Side-chain substitutions in a minibinder against a bacterial ArsR-family regulator

The target is a bacterial DNA-binding transcriptional regulator of the ArsR family: MPELLPQPTREEIDLSVVFSTLSDPLRRTAIAFLATLPDYEERNCVSFGFPVAKASLTHHFKILREAGLISQIDYGNRRASSLRRDDIEARFPGLLAMLTDELNREGGIEKAVNSAGKR

The starting minibinder is: SRREAEREAARKPGRLLERFAEELESGELDEDSRRFLRFLLRRLHAFMRERAGPERFRRISRAIRRARRIVRDYDPEDIDELIEALREIAELLQ

Modelled complex:
Amino acid sequence: MPELLPQPTREEIDLSVVFSTLSDPLRRTAIAFLATLPDYEERNCVSFGFPVAKASLTHHFKILREAGLISQIDYGNRRASSLRRDDIEARFPGLLAMLTDELNREGGIEKAVNSAGKR
Amino acid sequence: SRREAEREAARKPGRLLERFAEELESGELDEDSRRFLRFLLRRLHAFMRERAGPERFRRISRAIRRARRIVRDYDPEDIDELIEALREIAELLQ
Repeated sequence: MPELLPQPTREEIDLSVVFSTLSDPLRRTAIAFLATLPDYEERNCVSFGFPVAKASLTHHFKILREAGLISQIDYGNRRASSLRRDDIEARFPGLLAMLTDELNREGGIEKAVNSAGKR
Repeated sequence: SRREAEREAARKPGRLLERFAEELESGELDEDSRRFLRFLLRRLHAFMRERAGPERFRRISRAIRRARRIVRDYDPEDIDELIEALREIAELLQ
């Protein structure tokens, strides 16, 4: 049965945690990409194309979830992530726009993913 | 109006910087957070270059460069100066 994995409430989202979480280029790129998708869109962590091991991706996405930036649903044999857009805009107005601006300046998801993987 | 829409678009980054300044009053800015703040200041600079008129951009650019210098050469004793710099930028974006 699908399960929503534990996440902070909107009010529990902490700016210092978000700062630390988004200091990593891979996590910034993942959030920026999700921000370009429709609100209902779900993605598994490997679909982004990051050139890192799956275990590393799982860890990065757990950090994103615990920071309150994504929701994750466990379908049993797979896990899907989606952006907590309304919570992020309520707590950090304008943050997503600046992140997506960077993604566009890097020439899209493919180039940004390659750059982020080098960290 | 177009001018009103442009002003509204600039207000969100200003509110974001106010939120950052408030949170930094707790007195901590670790290395990761400093790296992210430097990134944000660069993005804000580029964002405003495309959206502000030349006179307004010169004022905003000066304030951003001040904040970037403080973050670049960061010393924990400078946290209050950084907070003031961020608030100056936020005010200019109002």

All structures and binding effects described here are computational predictions, not measurements.

Step 1. E23I and F39A go into the starting design, our first template. The binder's Glu23 rests on target Leu15 near the like-charged Asp14, and its Phe39 lies against target Arg28, Leu99 and Glu102. The variant is expected to be a much weaker binder. It has no reliable bound structure. Removing a large ring probably leaves a hollow, though Ile23 may share the blame.

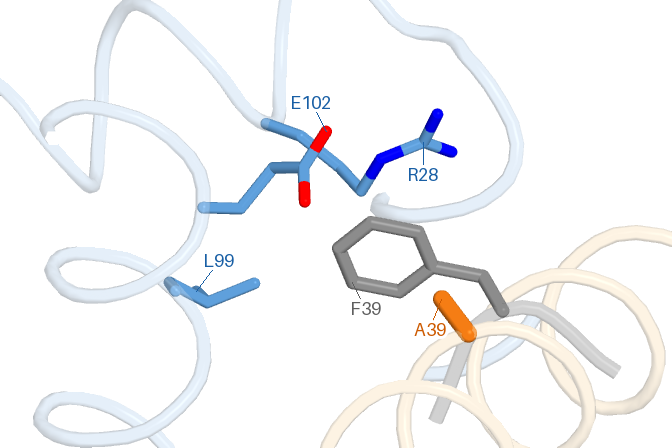
F39A overlaid on the earlier pose beside Arg28, Leu99 and Glu102, with the old side chain gray, the new one orange and target residues blue. These views use one predicted model apiece and draw its polar contacts as dashes; the discussion ignores those that don't recur across predictions.

Step 2. F39W and L44F change that same Phe39 and the binder's Leu44, which only grazes target Met98. We can expect a much stronger binder, and this becomes the template. Trp39 keeps the old contacts, reaches Met98 and hydrogen-bonds to Glu102. Phe44 and the unchanged Phe47 also settle onto Met98. Larger rings seem to fill this surface better, although the credit cannot be divided between the substitutions.

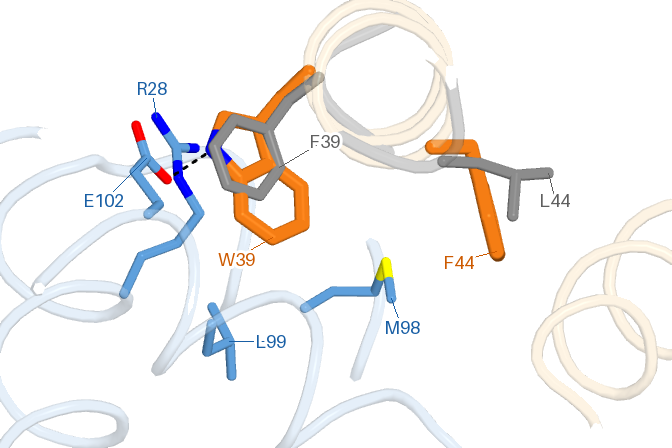
F39W and L44F with target Arg28, Met98, Leu99 and Glu102.

Step 3. R19I and R43Y replace two binder arginines. Arg19 hydrogen-bonds to the backbone of target Arg91, and Arg43 lies on target Glu102 near Arg105, so each has a positive neighbor. Predicted binding is essentially unchanged, and the template stays. Ile19 meets Pro93, while Tyr43 touches Met98 and hydrogen-bonds to Asp101. These gains may be offset by the loss of hydrogen bonds from positions 19 and 39 and of Phe47's packing.

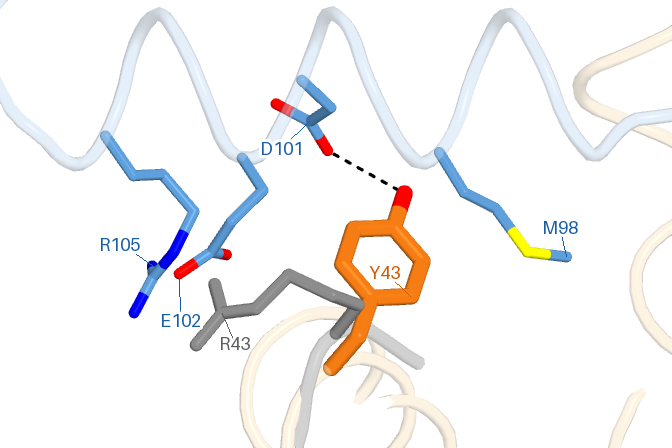
R43Y with target Met98, Asp101, Glu102 and Arg105.

Step 4. K12F puts a ring on a binder loop, where Lys12 just brushes target Pro93. The result is expected to be a weaker binder and is dropped. Phe12 sits against Pro93 and Gly94, and binder Leu40 meets Met98, so the contacts do not explain the decline.

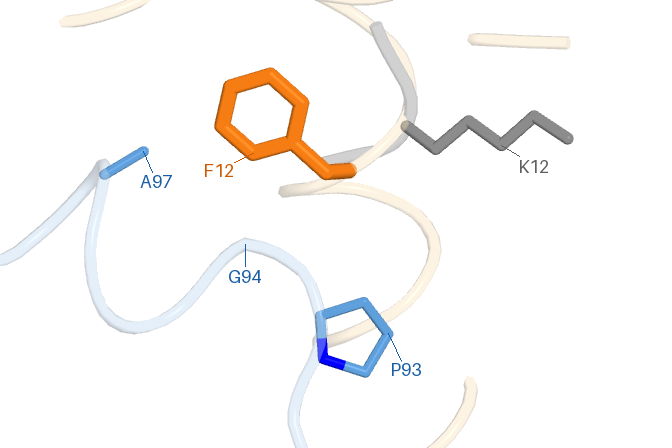
K12F with target Pro93, Gly94 and Ala97.

Step 5. Next come L16H and R43K. In the second helix, Leu16 nestles against target Phe92 and Leu95, while Arg43 in the third rests on Glu102. A much weaker binder is expected, and the template is kept. No dependable pose emerges. Lysine preserves the charge at 43, so the likelier cause is a polar histidine facing two hydrophobic residues.

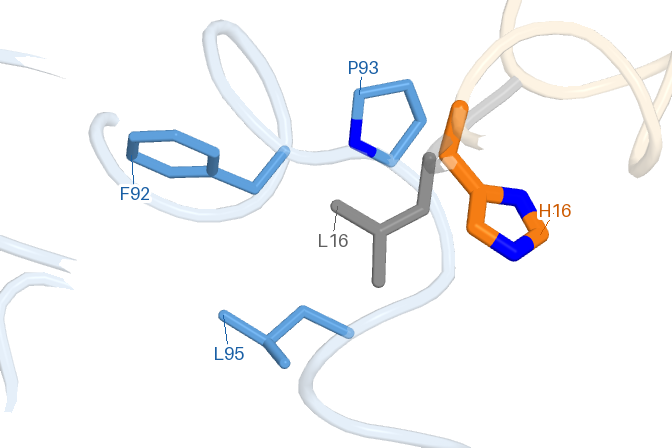
L16H overlaid on the earlier pose, with target Phe92, Pro93 and Leu95.

Step 6. W39F is paired with F47Y. Trp39 spans target Arg28, Met98, Leu99 and Glu102, and Phe47 covers Met98 and Asp101. This version is expected to bind far more weakly and is discarded. Phe39 loses Met98 and the hydrogen bond to Glu102, and Tyr47 merely skims Asp101. Reduced coverage of Met98 plausibly outweighs a new salt bridge from Arg43 to Glu102.

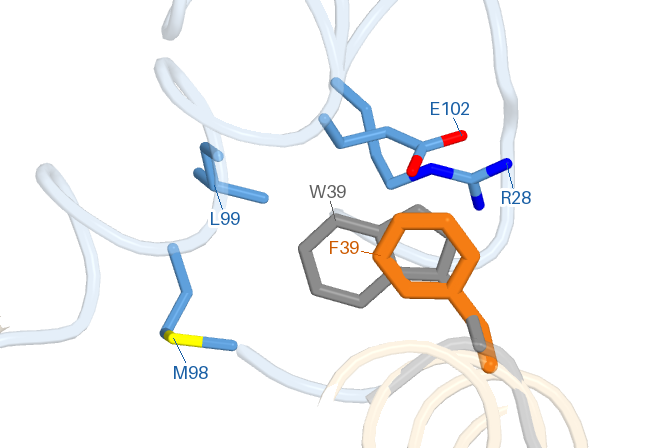
W39F with target Arg28, Met98, Leu99 and Glu102.

Step 7. F47Y now accompanies F20H. The binder's Phe20 leans on target Phe19, and Phe47 again starts on Met98 and Asp101. The prediction is a weaker binder, so neither substitution is kept. His20 touches Leu15 and Phe19, Tyr47 retains only Met98, and binder Asp32 and Trp39 lose their hydrogen bonds. Histidine may be too polar for its neighbors, but its effect is not isolated.

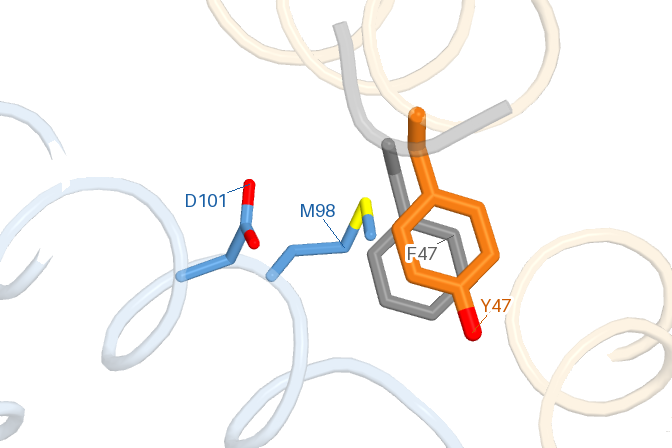
F47Y with target Met98 and Asp101.

Step 8. R19N and F36R alter the binder's link to the Arg91 backbone and its ring against target Phe19, Leu22 and Ser23. Expected binding is far weaker, leaving the template in place. The complex cannot be modelled with confidence. Since position 19 has already accepted isoleucine, I suspect the charge that Arg36 brings into a largely nonpolar site.

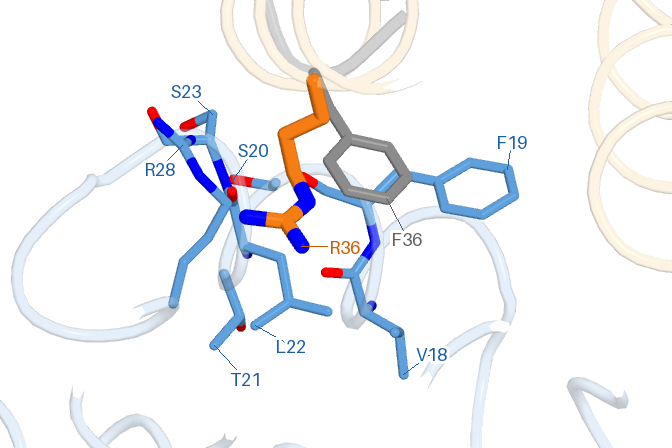
F36R overlaid on the earlier pose, with target Phe19, Leu22, Ser23, Arg28 and their neighbors.

Step 9. D32T acts alone, on a binder aspartate that touches target Ser20 and hydrogen-bonds to it. It is expected to give a weaker binder and is not carried forward. Thr32 still touches Ser20, but the hydrogen bond is gone, presumably because its short side chain is a poorer acceptor here than a carboxylate.

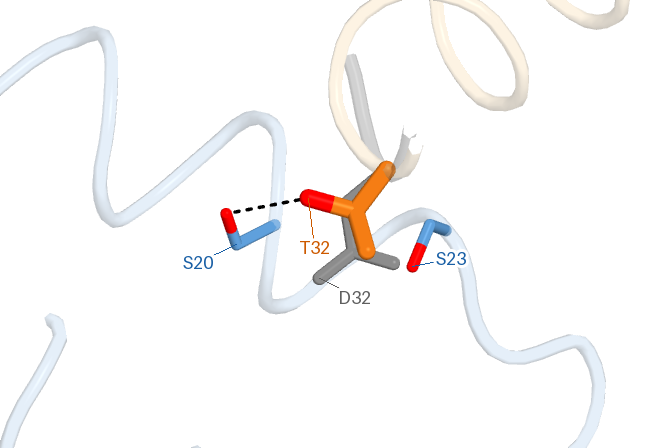
D32T with target Ser20 and Ser23.

Step 10. R2L and E6K sit in the binder's first helix, where neither original residue has a lasting target contact. The variant is expected to be neither stronger nor weaker, so the template stands. The new residues also stay clear of the target, which probably explains the indifference.

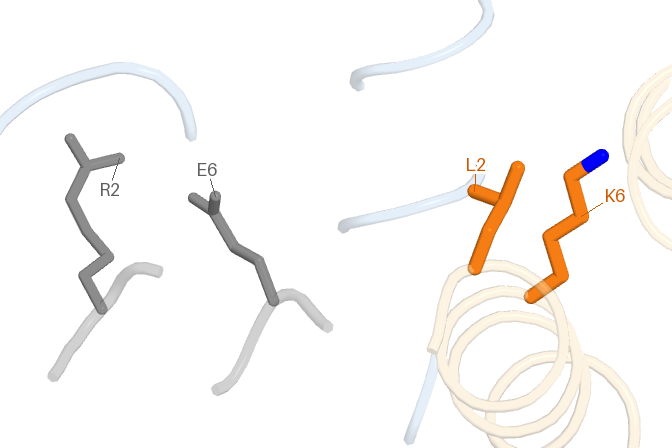
R2L and E6K, with the old binder overlaid on the new pose and no target residue near enough to draw.

Step 11. L16R and W39Q replace the leucine on target Phe92 and Leu95 and the tryptophan on Arg28, Met98, Leu99 and Glu102. Together they are expected to make a much weaker binder, which is set aside. No trustworthy pose is found. Both trade hydrophobic packing for polar groups, and either could be enough to unseat the binder.

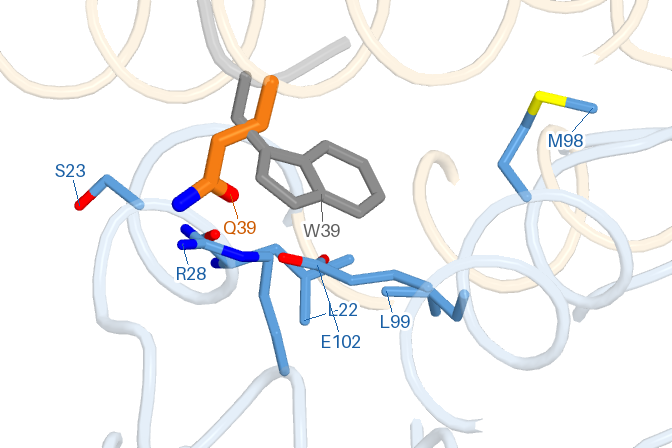
W39Q overlaid on the earlier pose, with target Arg28, Met98, Leu99, Glu102 and nearby residues.

Step 12. R19S and F36A shrink the binder residues that meet the Arg91 backbone and the Phe19, Leu22 and Ser23 patch, respectively. Here the expectation is a far weaker binder, and the template holds. Ser19 hardly reaches Leu15, and Ala36 keeps only Phe19. New contacts from binder Ser33 and Leu40 apparently cannot make up for this. Together with step 8, it suggests that position 36 needs nonpolar bulk, though both steps also remove Arg19.

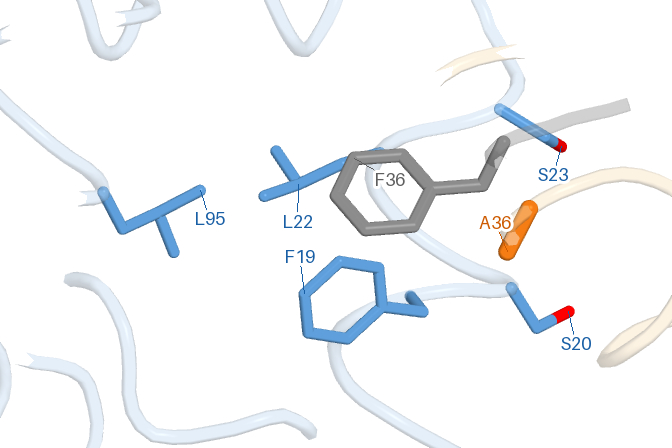
F36A with target Phe19, Ser20, Leu22, Ser23 and Leu95.

Step 13. G27E joins F47Y. Gly27, in a binder loop, makes no regular target contact, while Phe47 lies on Met98 and Asp101. This pair is expected to yield a stronger binder and becomes the template. Glu27 reaches Leu15 and hydrogen-bonds to Ser16, despite the nearby negative Asp14, and Tyr47 keeps both partners. Arg19 gains a bond to the Ala90 backbone, while Asp32 and Trp39 lose their hydrogen bonds. Because F47Y also appears in two weaker variants, Glu27 is the more plausible source of the gain.

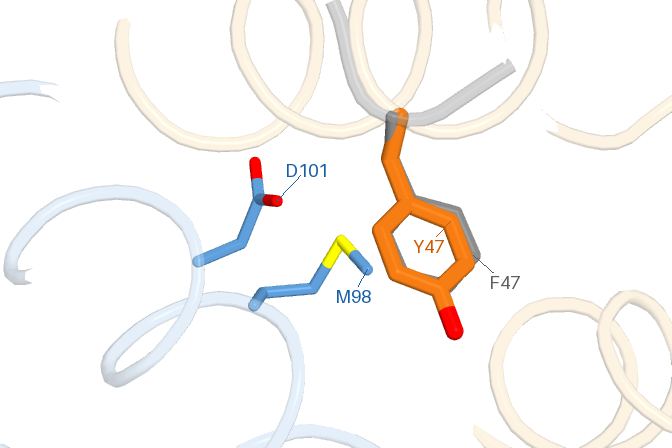
F47Y with target Met98 and Asp101.

Step 14. S33A removes the hydroxyl from a binder serine lying against target Phe19. A stronger binder is expected, and Ala33 enters the template. It keeps the Phe19 contact, and binder Asp30 gains a hydrogen bond to Ser20, although Leu29 leaves Phe19. A methyl group probably suits the aromatic surface better, and alanine also favors a helix.

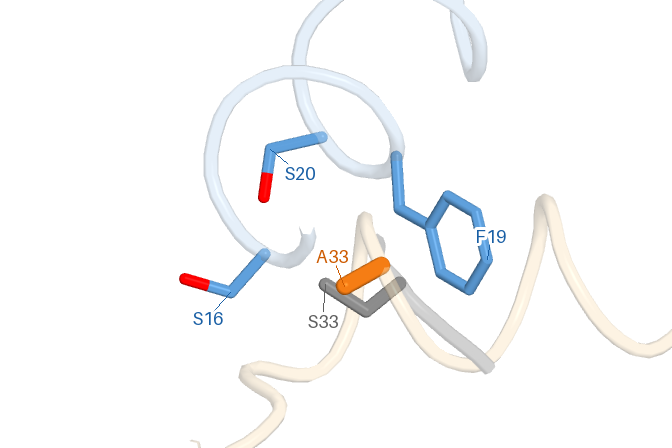
S33A with target Ser16, Phe19 and Ser20.

Step 15. A33Y swaps that methyl on target Phe19 for a phenol ring. The variant is expected to be a far weaker binder, so alanine stays. Tyr33 touches Leu15, Ser16 and Phe19, but Asp30 loses its bond to Ser20 and Arg19 no longer rests on Arg91. The ring likely acts as a wedge, gaining contacts while displacing others.

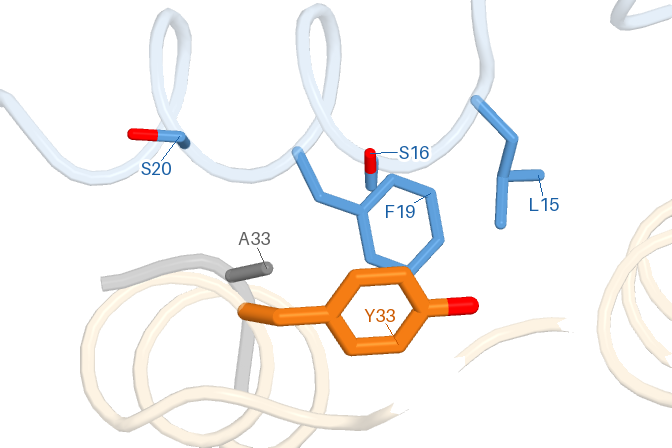
A33Y with target Leu15, Ser16, Phe19 and Ser20.

Step 16. K12R, L40F, H45R and I60V arrive together. Of the four original binder residues, only Leu40 consistently touches the target, at Met98. The combination is expected to be a stronger binder and is adopted. Phe40 stays on Met98, and the other three remain without steady contacts. Another ring beside the methionine may help, but no substitution is tested separately.

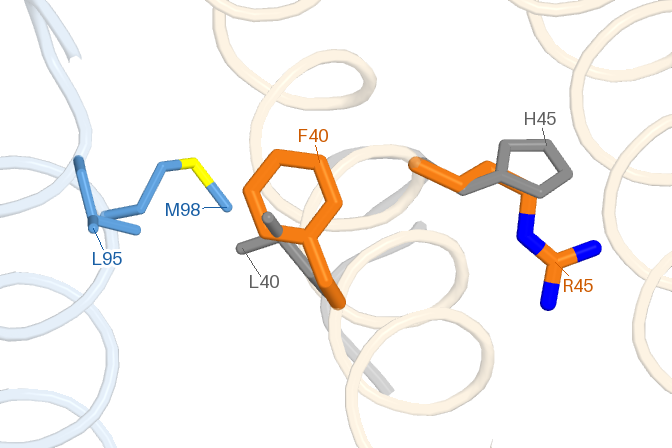
L40F and H45R with target Leu95 and Met98.

This last template is the best overall, and it is expected to be a much stronger binder than the start. It carries K12R, G27E, S33A, F39W, L40F, L44F, H45R, F47Y and I60V: SRREAEREAARRPGRLLERFAEELESEELDEDARRFLRWFLRRFRAYMRERAGPERFRRVSRAIRRARRIVRDYDPEDIDELIEALREIAELLQ

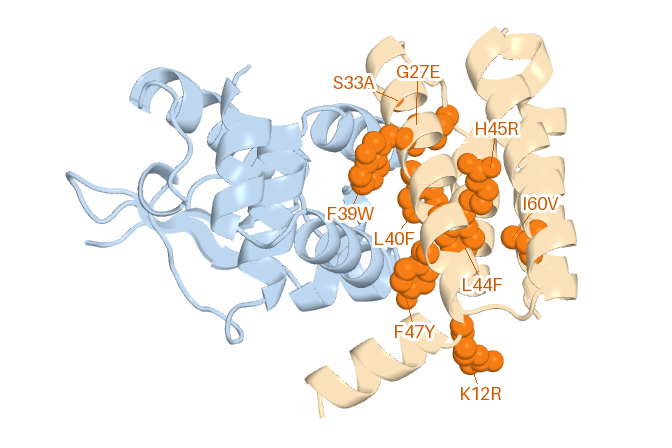
The final complex, with the target pale blue, the binder pale orange and side chains that differ from the start as orange spheres.

The predictions favor hydrophobic coverage of the target's helical face. Binder Trp39 lies across Arg28, Leu99 and Glu102, while Phe40, Phe44 and Tyr47 surround Met98. Target Phe19 takes the rings of Phe20 and Phe36, with a small nonpolar residue preferred at 33. Binder Leu16 covers Phe92, Pro93 and Leu95.

Around that core, the predictions favor acidic binder residues at 27, 30 and 32, facing target Ser16 and Ser20. Arg19 bonds to the target backbone, and Arg43 and Arg51 pair with Glu102 and Asp101, though 19 and 43 tolerate some change. Arg2 and Glu6 reach target Asp39 and Arg85 in the final model, but replacing them earlier made little difference.

The predictions argue against polar side chains at binder positions 16, 20, 36 and 39, smaller ones at 36 and 39, and a ring at 12 or 33. The evidence is most direct for 12 and 33, which were changed singly, and both show that extra contacts can accompany weaker predicted binding.